The surface of YnfN that this binder covers is made mostly of beta strands. It offers a patch of aromatic and aliphatic side chains, a few charged residues beside them, and a stretch of backbone that another strand can pair with. YnfN is a protein from Enterobacteriaceae, and its designed partner is a 72-residue minibinder. All structures and outcomes here are computed predictions, and none has been measured in an experiment.

Target sequence: MRKLIVFFNGNDPYLIEVGEHLDSLRLEYPDTTNIDLQIMSFLYPGRDIIEECFFASDRQLDEREIIQAREMLY

Starting binder: MLIINFSGKDGHQRAVAIDLEKETFHRIYDADADEDEEDIAALERLGRRRLAGRPRGRRLFEAAIRRLRRRQ

Predicted structure:
């Protein structure tokens, strides 16, 4: 299982655990339309080592947003 | 956000995210997943256990399960 940070539909980011081989998620908007989100990775600067962090988003993200979400959710 | 998350034996993802404050939910699933009744039933059992003390969450979750499941 792999932790994934999700940015979707203007919600606060949240964590979900997914299969480690998963490339994408399909999420459903309130109007029942769907979007496929690619699972992306980001190199998070940990205290001792650089850690790979996974996320998916329906919008453009700034690097800072991903870092903040990681620190809030992990 | 409350997440009820089930990964099937084949690695396919089925989950429901529930916002209790807004009283909404959305489905999360693998684009390639087939609608398998066995996996939907497993997700249903998991959600009923996780939401036993949360009547509003349970109501939203049951609505999500009905959307996943055809009555036929």
């Amino acid at each position: 299982m792999r932790k994934l940070i999700v940015f979707f539909n203007g919600n606060d980011p949240y964590l979900i655990e997914v299969g480690e081989h998963l490339d994408s998620l399909r999420l459903e908007y309130p109007d029942t339309t769907n979007i496929d989100l690619q699972i992306m990775s980001f190199l998070y600067p940990g205290r001792d080592i650089i850690e790979e962090c996974f996320f998916a988003s329906d919008r453009q993200l700034d690097e800072r947003e991903i870092i903040q979400a990681r620190e809030m959710l992990y | 956000m409350l997440i009820i998350n089930f990964s099937g034996k084949d690695g396919h993802q089925r989950a429901v995210a529930i916002d209790l404050e807004k009283e909404t939910f959305h489905r999360i699933y693998d684009a390639d997943a087939d609608e398998d009744e066995e996996d939907i039933a497993a997700l249903e059992r998991l959600g009923r256990r996780r939401l036993a003390g949360r009547p509003r969450g349970r109501r939203l979750f049951e609505a999500a399960i009905r959307r996943l499941r055809r009555r036929q």

In the starting model, the binder's third strand pairs with the target through backbone hydrogen bonds, binder R27 with target E28 and binder Y29 with target R26. Binder I3, H26 and I28 meet the hydrophobic patch around target Y14. Each mutant carries one or more edits to the current lead, the best binder so far, which at first is the starting design.

What happens when I3->E, R27->A, Y29->Q and A31->M are made together? Predicted binding is weaker, and the mutant has no reliable placement on the target. In the current lead, I3 rests against target Y14 and I16, R27 forms a salt bridge with target E28, and Y29 and A31 touch target R26. Putting a charge on a hydrophobic patch and deleting a salt bridge could both be costly, but their effects cannot be separated here.

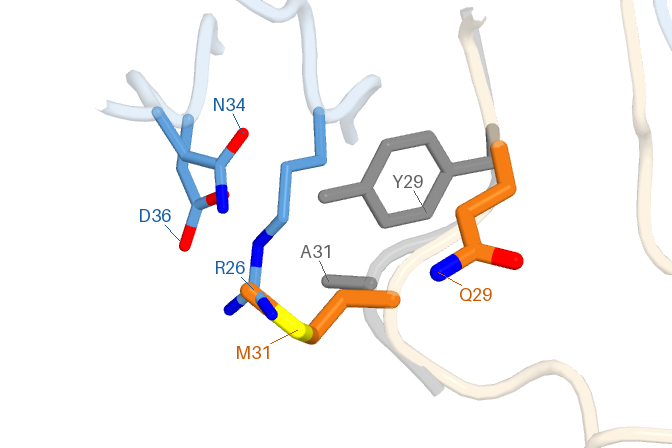
Binder edits A31->M and Y29->Q are overlaid on the earlier design's pose, with old side chains in gray, new ones in orange, and target R26, N34 and D36 in blue. In every panel, a dashed line is a polar contact in that particular model; a bond that most other predictions lack is treated as absent in the text.

How does N5->D fare by itself? It weakens predicted binding. N5, on the first strand, lies against target I16 and hydrogen bonds to the backbone of target E17, whereas the mutant's position is uncertain. Aspartate is nearly the same shape as asparagine, so the trouble may be a negative charge held on such a short side chain.

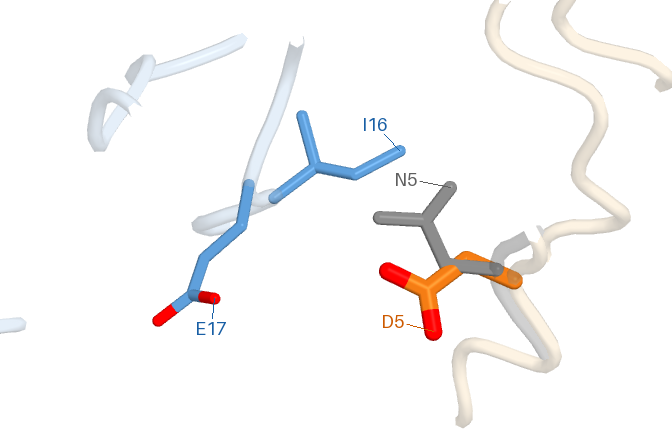
Binder edit N5->D is shown with target I16 and E17.

What does H26->Q do on the third strand? The mutant is predicted to bind more weakly, with no dependable docked arrangement. H26 nestles against target F8 and Y14 and hydrogen bonds to the latter. Glutamine can also make hydrogen bonds, which suggests that histidine's flat ring, or the geometry it imposes, matters beside these aromatic residues.

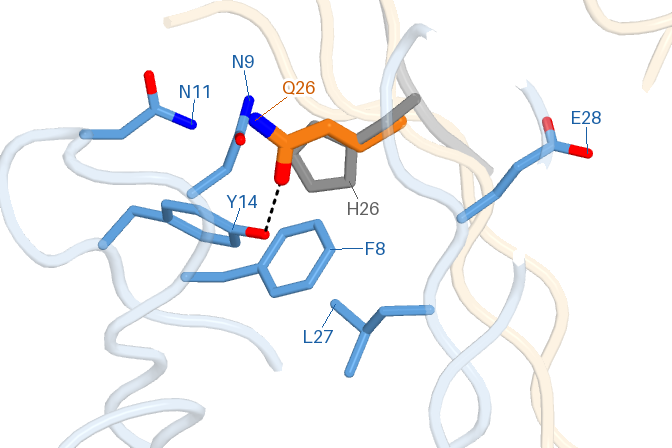
Binder edit H26->Q appears among target residues including F8, N11 and Y14.

And the neighboring pair R27->K and I28->Y? Predicted binding comes out weaker, and the model cannot place the binder with confidence. Lysine keeps the positive charge that R27 presents to target E28, though with a different reach. Tyrosine is the bigger change, since I28 sits among target Y14, I16, L25 and L27. This mutant alone cannot say which edit is responsible.

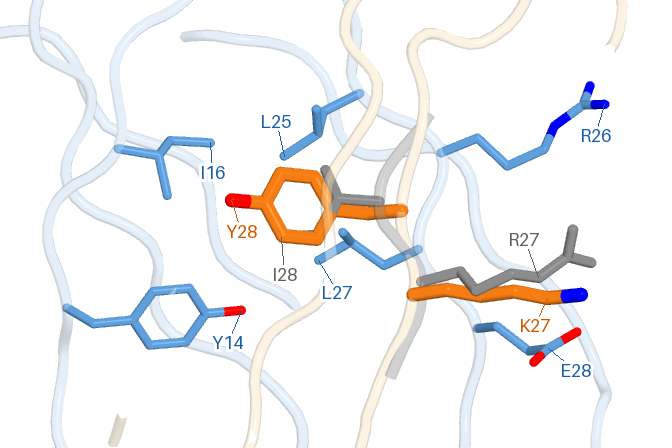
Binder edits I28->Y and R27->K are drawn with target Y14, I16 and L25 through E28.

What if I28->Y is made alone? Predicted binding is again weaker, so this edit does harm without the lysine. No trustworthy pose shows where the tyrosine goes, but a long ring with a polar tip probably fits poorly in the hydrophobic space that isoleucine occupies.

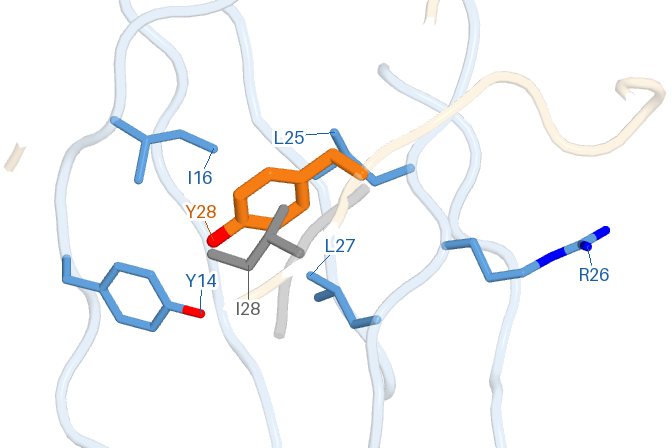
Binder edit I28->Y is shown beside target Y14, I16, L25 and L27.

Where do Q13->M, H26->W, I28->Q and D30->W take the design? They lead to weaker predicted binding and an unresolved interface. In the current lead, Q13 on the second strand touches target V18, and D30 in a loop touches target L22. The mutant changes both while enlarging the ring at binder position 26 and making position 28 polar. Crowding and lost hydrophobic contact are both plausible, though neither is isolated.

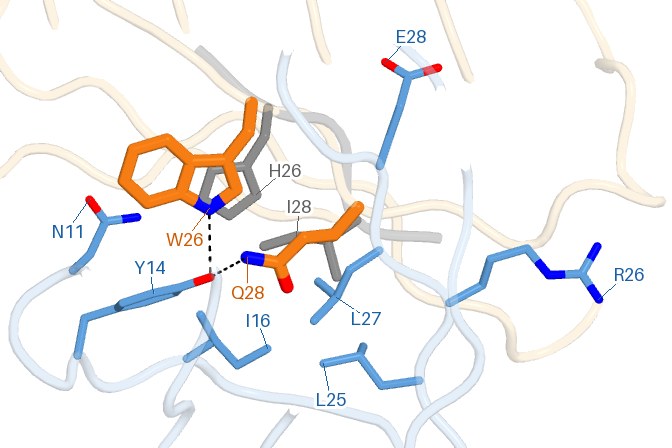
Binder edits I28->Q and H26->W appear with target residues including Y14, I16, L25 and L27.

What is the effect of M1->Y, I28->V, Y29->E and R67->A? Binding is predicted to be weaker, and no clear pose emerges. Binder M1 had touched target N11 and Y14, while Y29 had leaned on target R26 and hydrogen bonded to target N34. Alanine cannot keep the salt bridge from R67, on the second helix, to target E28, and valine trims the side chain at position 28. No single edit can be blamed.

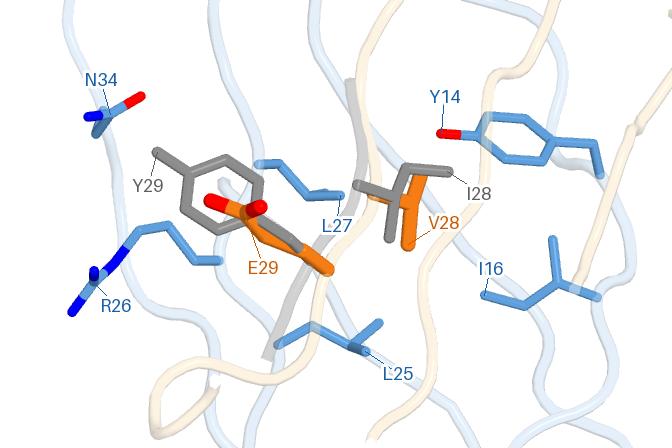
Binder edits I28->V and Y29->E are shown with target residues including L25, R26, L27 and N34.

How about H26->L with R67->A? This pair also weakens predicted binding and leaves the binder's placement in doubt. Leucine is hydrophobic enough for target F8 and Y14 but cannot make histidine's hydrogen bond, and alanine offers no charge to target E28. Either loss, or both, could explain the result.

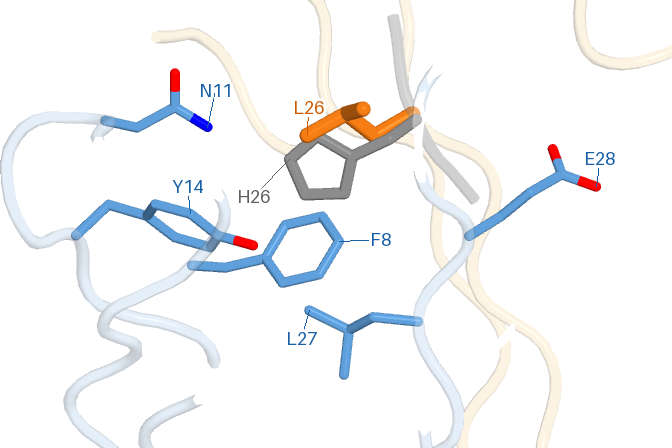
Binder edit H26->L is overlaid on the earlier design's pose, near target F8, Y14 and L27.

What comes of I3->Y, H26->R, R27->M and R67->K? The prediction is weaker binding, without a settled complex. Tyrosine adds bulk where I3 meets target Y14 and I16, and arginine replaces the compact H26 ring with a long, charged chain. Opposite target E28, one arginine becomes neutral and the other becomes lysine. Any of these changes may contribute.

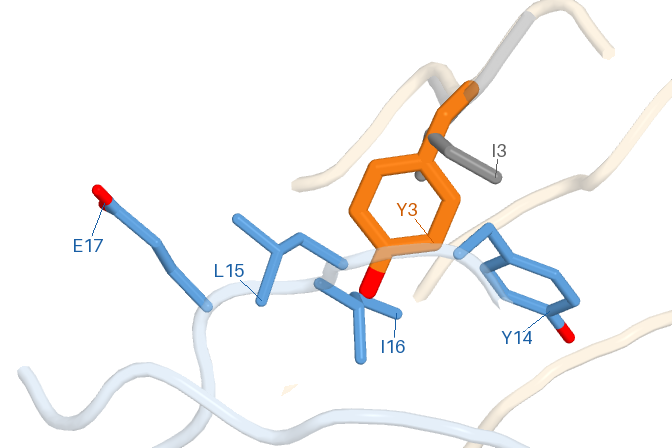
Binder edit I3->Y is overlaid on the earlier design's pose, alongside target Y14 through E17.

How does the binder respond to M1->E, Q13->I, H26->S and E62->R? Its predicted binding weakens and its pose becomes uncertain, so the starting design remains the current lead. Serine is probably too small to cover target F8 and Y14 as H26 does, but the edits at binder M1 and Q13 also alter interface residues. E62, on the second helix, had no steady contact to lose.

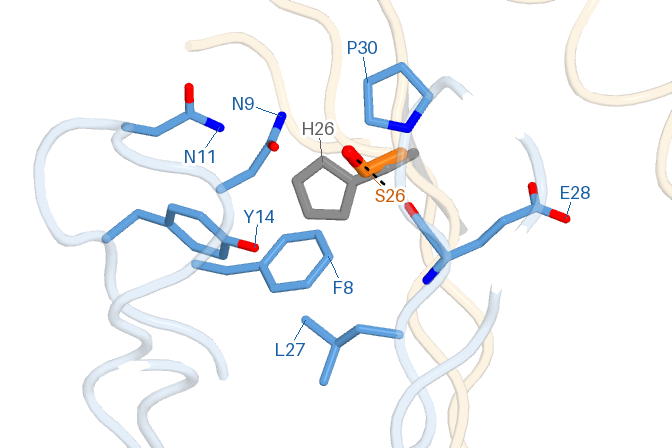
Binder edit H26->S is drawn among target residues including F8, Y14 and P30.

What does the single edit R27->N do? Predicted binding is stronger, and this mutant becomes the current lead. The backbone hydrogen bond with target E28 survives, while arginine's salt bridge and packing give way to a hydrogen bond from asparagine to the same residue. Elsewhere, binder R67 now packs against target E28 and binder A31 touches target S24, although Y29 loses its hydrogen bond to target N34. One reading is that the shorter side chain leaves R67 more room at the glutamate.

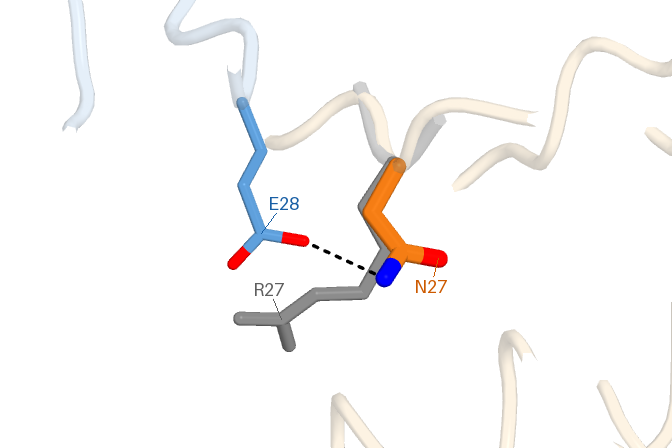
Binder edit R27->N is shown with target E28.

With N27 in place, what follows from N5->E, Q13->L, I28->V and D30->E? The set strengthens predicted binding, and all four edits carry forward. E5 keeps the contact with target I16 and the hydrogen bond to the target E17 backbone, and adds packing against E17. E30 rests on target L22, which D30 only grazed in the previous lead.

Other contacts shrink. L13 merely brushes the target, giving up glutamine's packing on target V18 and its hydrogen bonds to the backbone of target E17 and G19. V28 holds target L25 and L27 but no longer reaches Y14 or I16. The glutamates' longer reach may outweigh these losses, though no edit is tested alone. In this setting, at least, binder position 5 tolerates a negative charge.

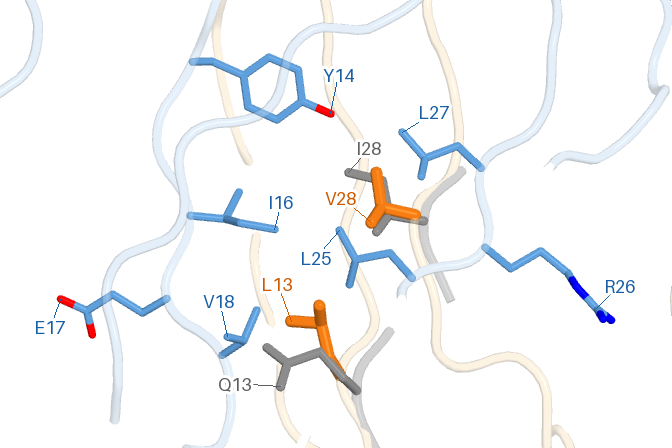
Binder edits I28->V and Q13->L appear with target residues including I16, V18, L25 and L27.

What does R50->L change on the first helix? Predicted binding stays about the same, and the edit is not kept. Neither arginine nor leucine makes steady contact with the target here. Binder R71 comes close to target R26, a pairing of like charges, with no evident net effect.

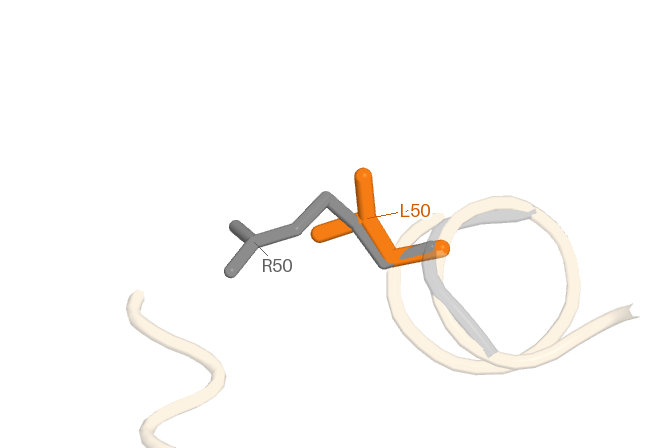
Binder edit R50->L is shown with no target residue near enough to draw.

How do S7->I, E35->D, A52->R and G57->A play out? They give stronger predicted binding and join the current lead. I7, on the first strand, lightly touches target M1, where serine had no steady contact. The other edited residues, in loops and the second helix, make no lasting contact before or after. Binder R67 gains packing on target T32, while E5 loses its packing on target E17. The new contacts may help, but these small shifts do not single out a cause.

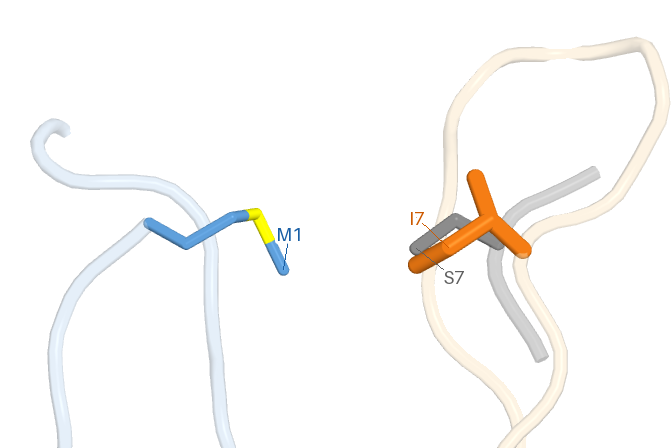
Binder edit S7->I is drawn with target M1.

What about E23->G on the third strand and L43->F on the first helix? Binding is predicted to be stronger, making this mutant the current lead. Neither position has steady contact with the target in either form. Binder E5 regains its packing on target E17, and binder K22 loses a hydrogen bond to the backbone of target G10. The contacts do not explain the gain, which might arise within the binder's own fold.

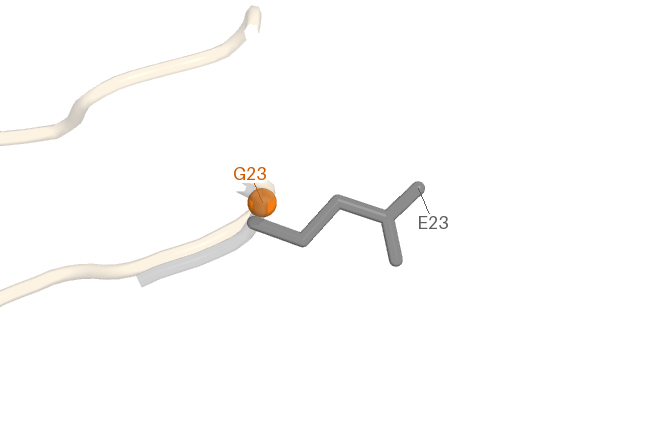
Binder edit E23->G is shown with no target residue close enough to include.

What results from H26->M, Y29->F, E30->A and R67->H? Predicted binding is far weaker, with no credible pose, and the current lead stands. Methionine lacks the ring and hydrogen bond that H26 offers target Y14. Phenylalanine lacks the hydroxyl of Y29, which in the current lead again hydrogen bonds to target N34, and alanine has less reach toward target L22. Histidine is unlikely to reproduce R67's salt bridge with target E28 and hydrogen bond to the backbone of target P30. The large drop may reflect several of these losses together.

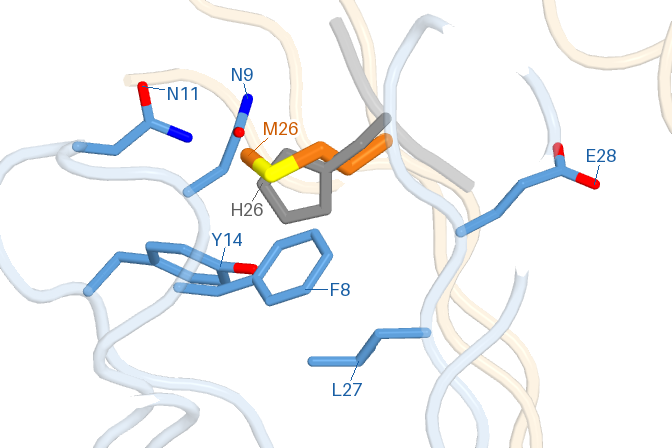
Binder edit H26->M appears among target residues including F8, N11 and Y14.

The best design overall is therefore the one completed by E23->G and L43->F. It also carries R27->N, N5->E, Q13->L, I28->V, D30->E, S7->I, E35->D, A52->R and G57->A. Its predicted binding is far stronger than that of the starting design, and its interface is modelled with confidence.

Final binder: MLIIEFIGKDGHLRAVAIDLEKGTFHNVYEADADDDEEDIAAFERLGRRRLRGRPRARRLFEAAIRRLRRRQ

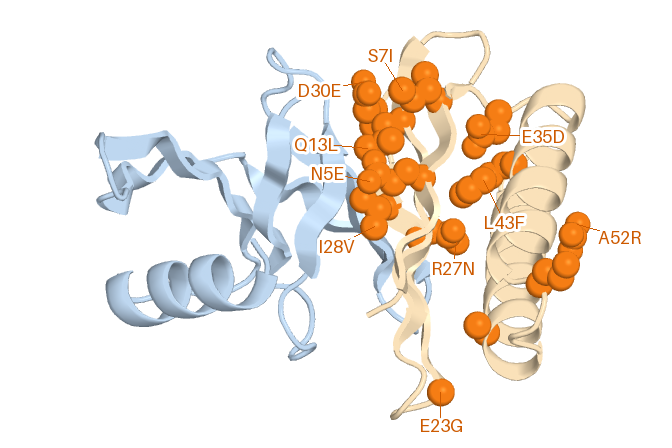
The whole final complex shows the target in pale blue and the binder in pale orange, with side chains that differ from the start as orange spheres.

Against YnfN, the predictions favor a binder whose third strand pairs with the backbone of target R26 and E28. Along that strand they favor histidine at 26 against target F8 and Y14, a short, polar asparagine at 27, and a compact, branched hydrophobic residue at 28 against target L25 and L27. Every improved design also keeps tyrosine at 29 on target R26 and arginine at 67 on target E28, although these were only changed alongside other edits.

Around this core, the best model covers target Y14 with binder M1, I3 and A17, and reaches target M1 with binder I7. Glutamate at binder position 5 meets target I16 and E17, and glutamate at 30 meets target L22, both supported only as part of a group of edits. The clearest things to avoid are aspartate at 5, glutamine at 26 and tyrosine at 28, each of which weakens predicted binding by itself. Every mutant that replaces binder I3, H26, Y29 or R67 is also predicted to bind more weakly, so the predictions favor preserving those side chains while refining the residues around them.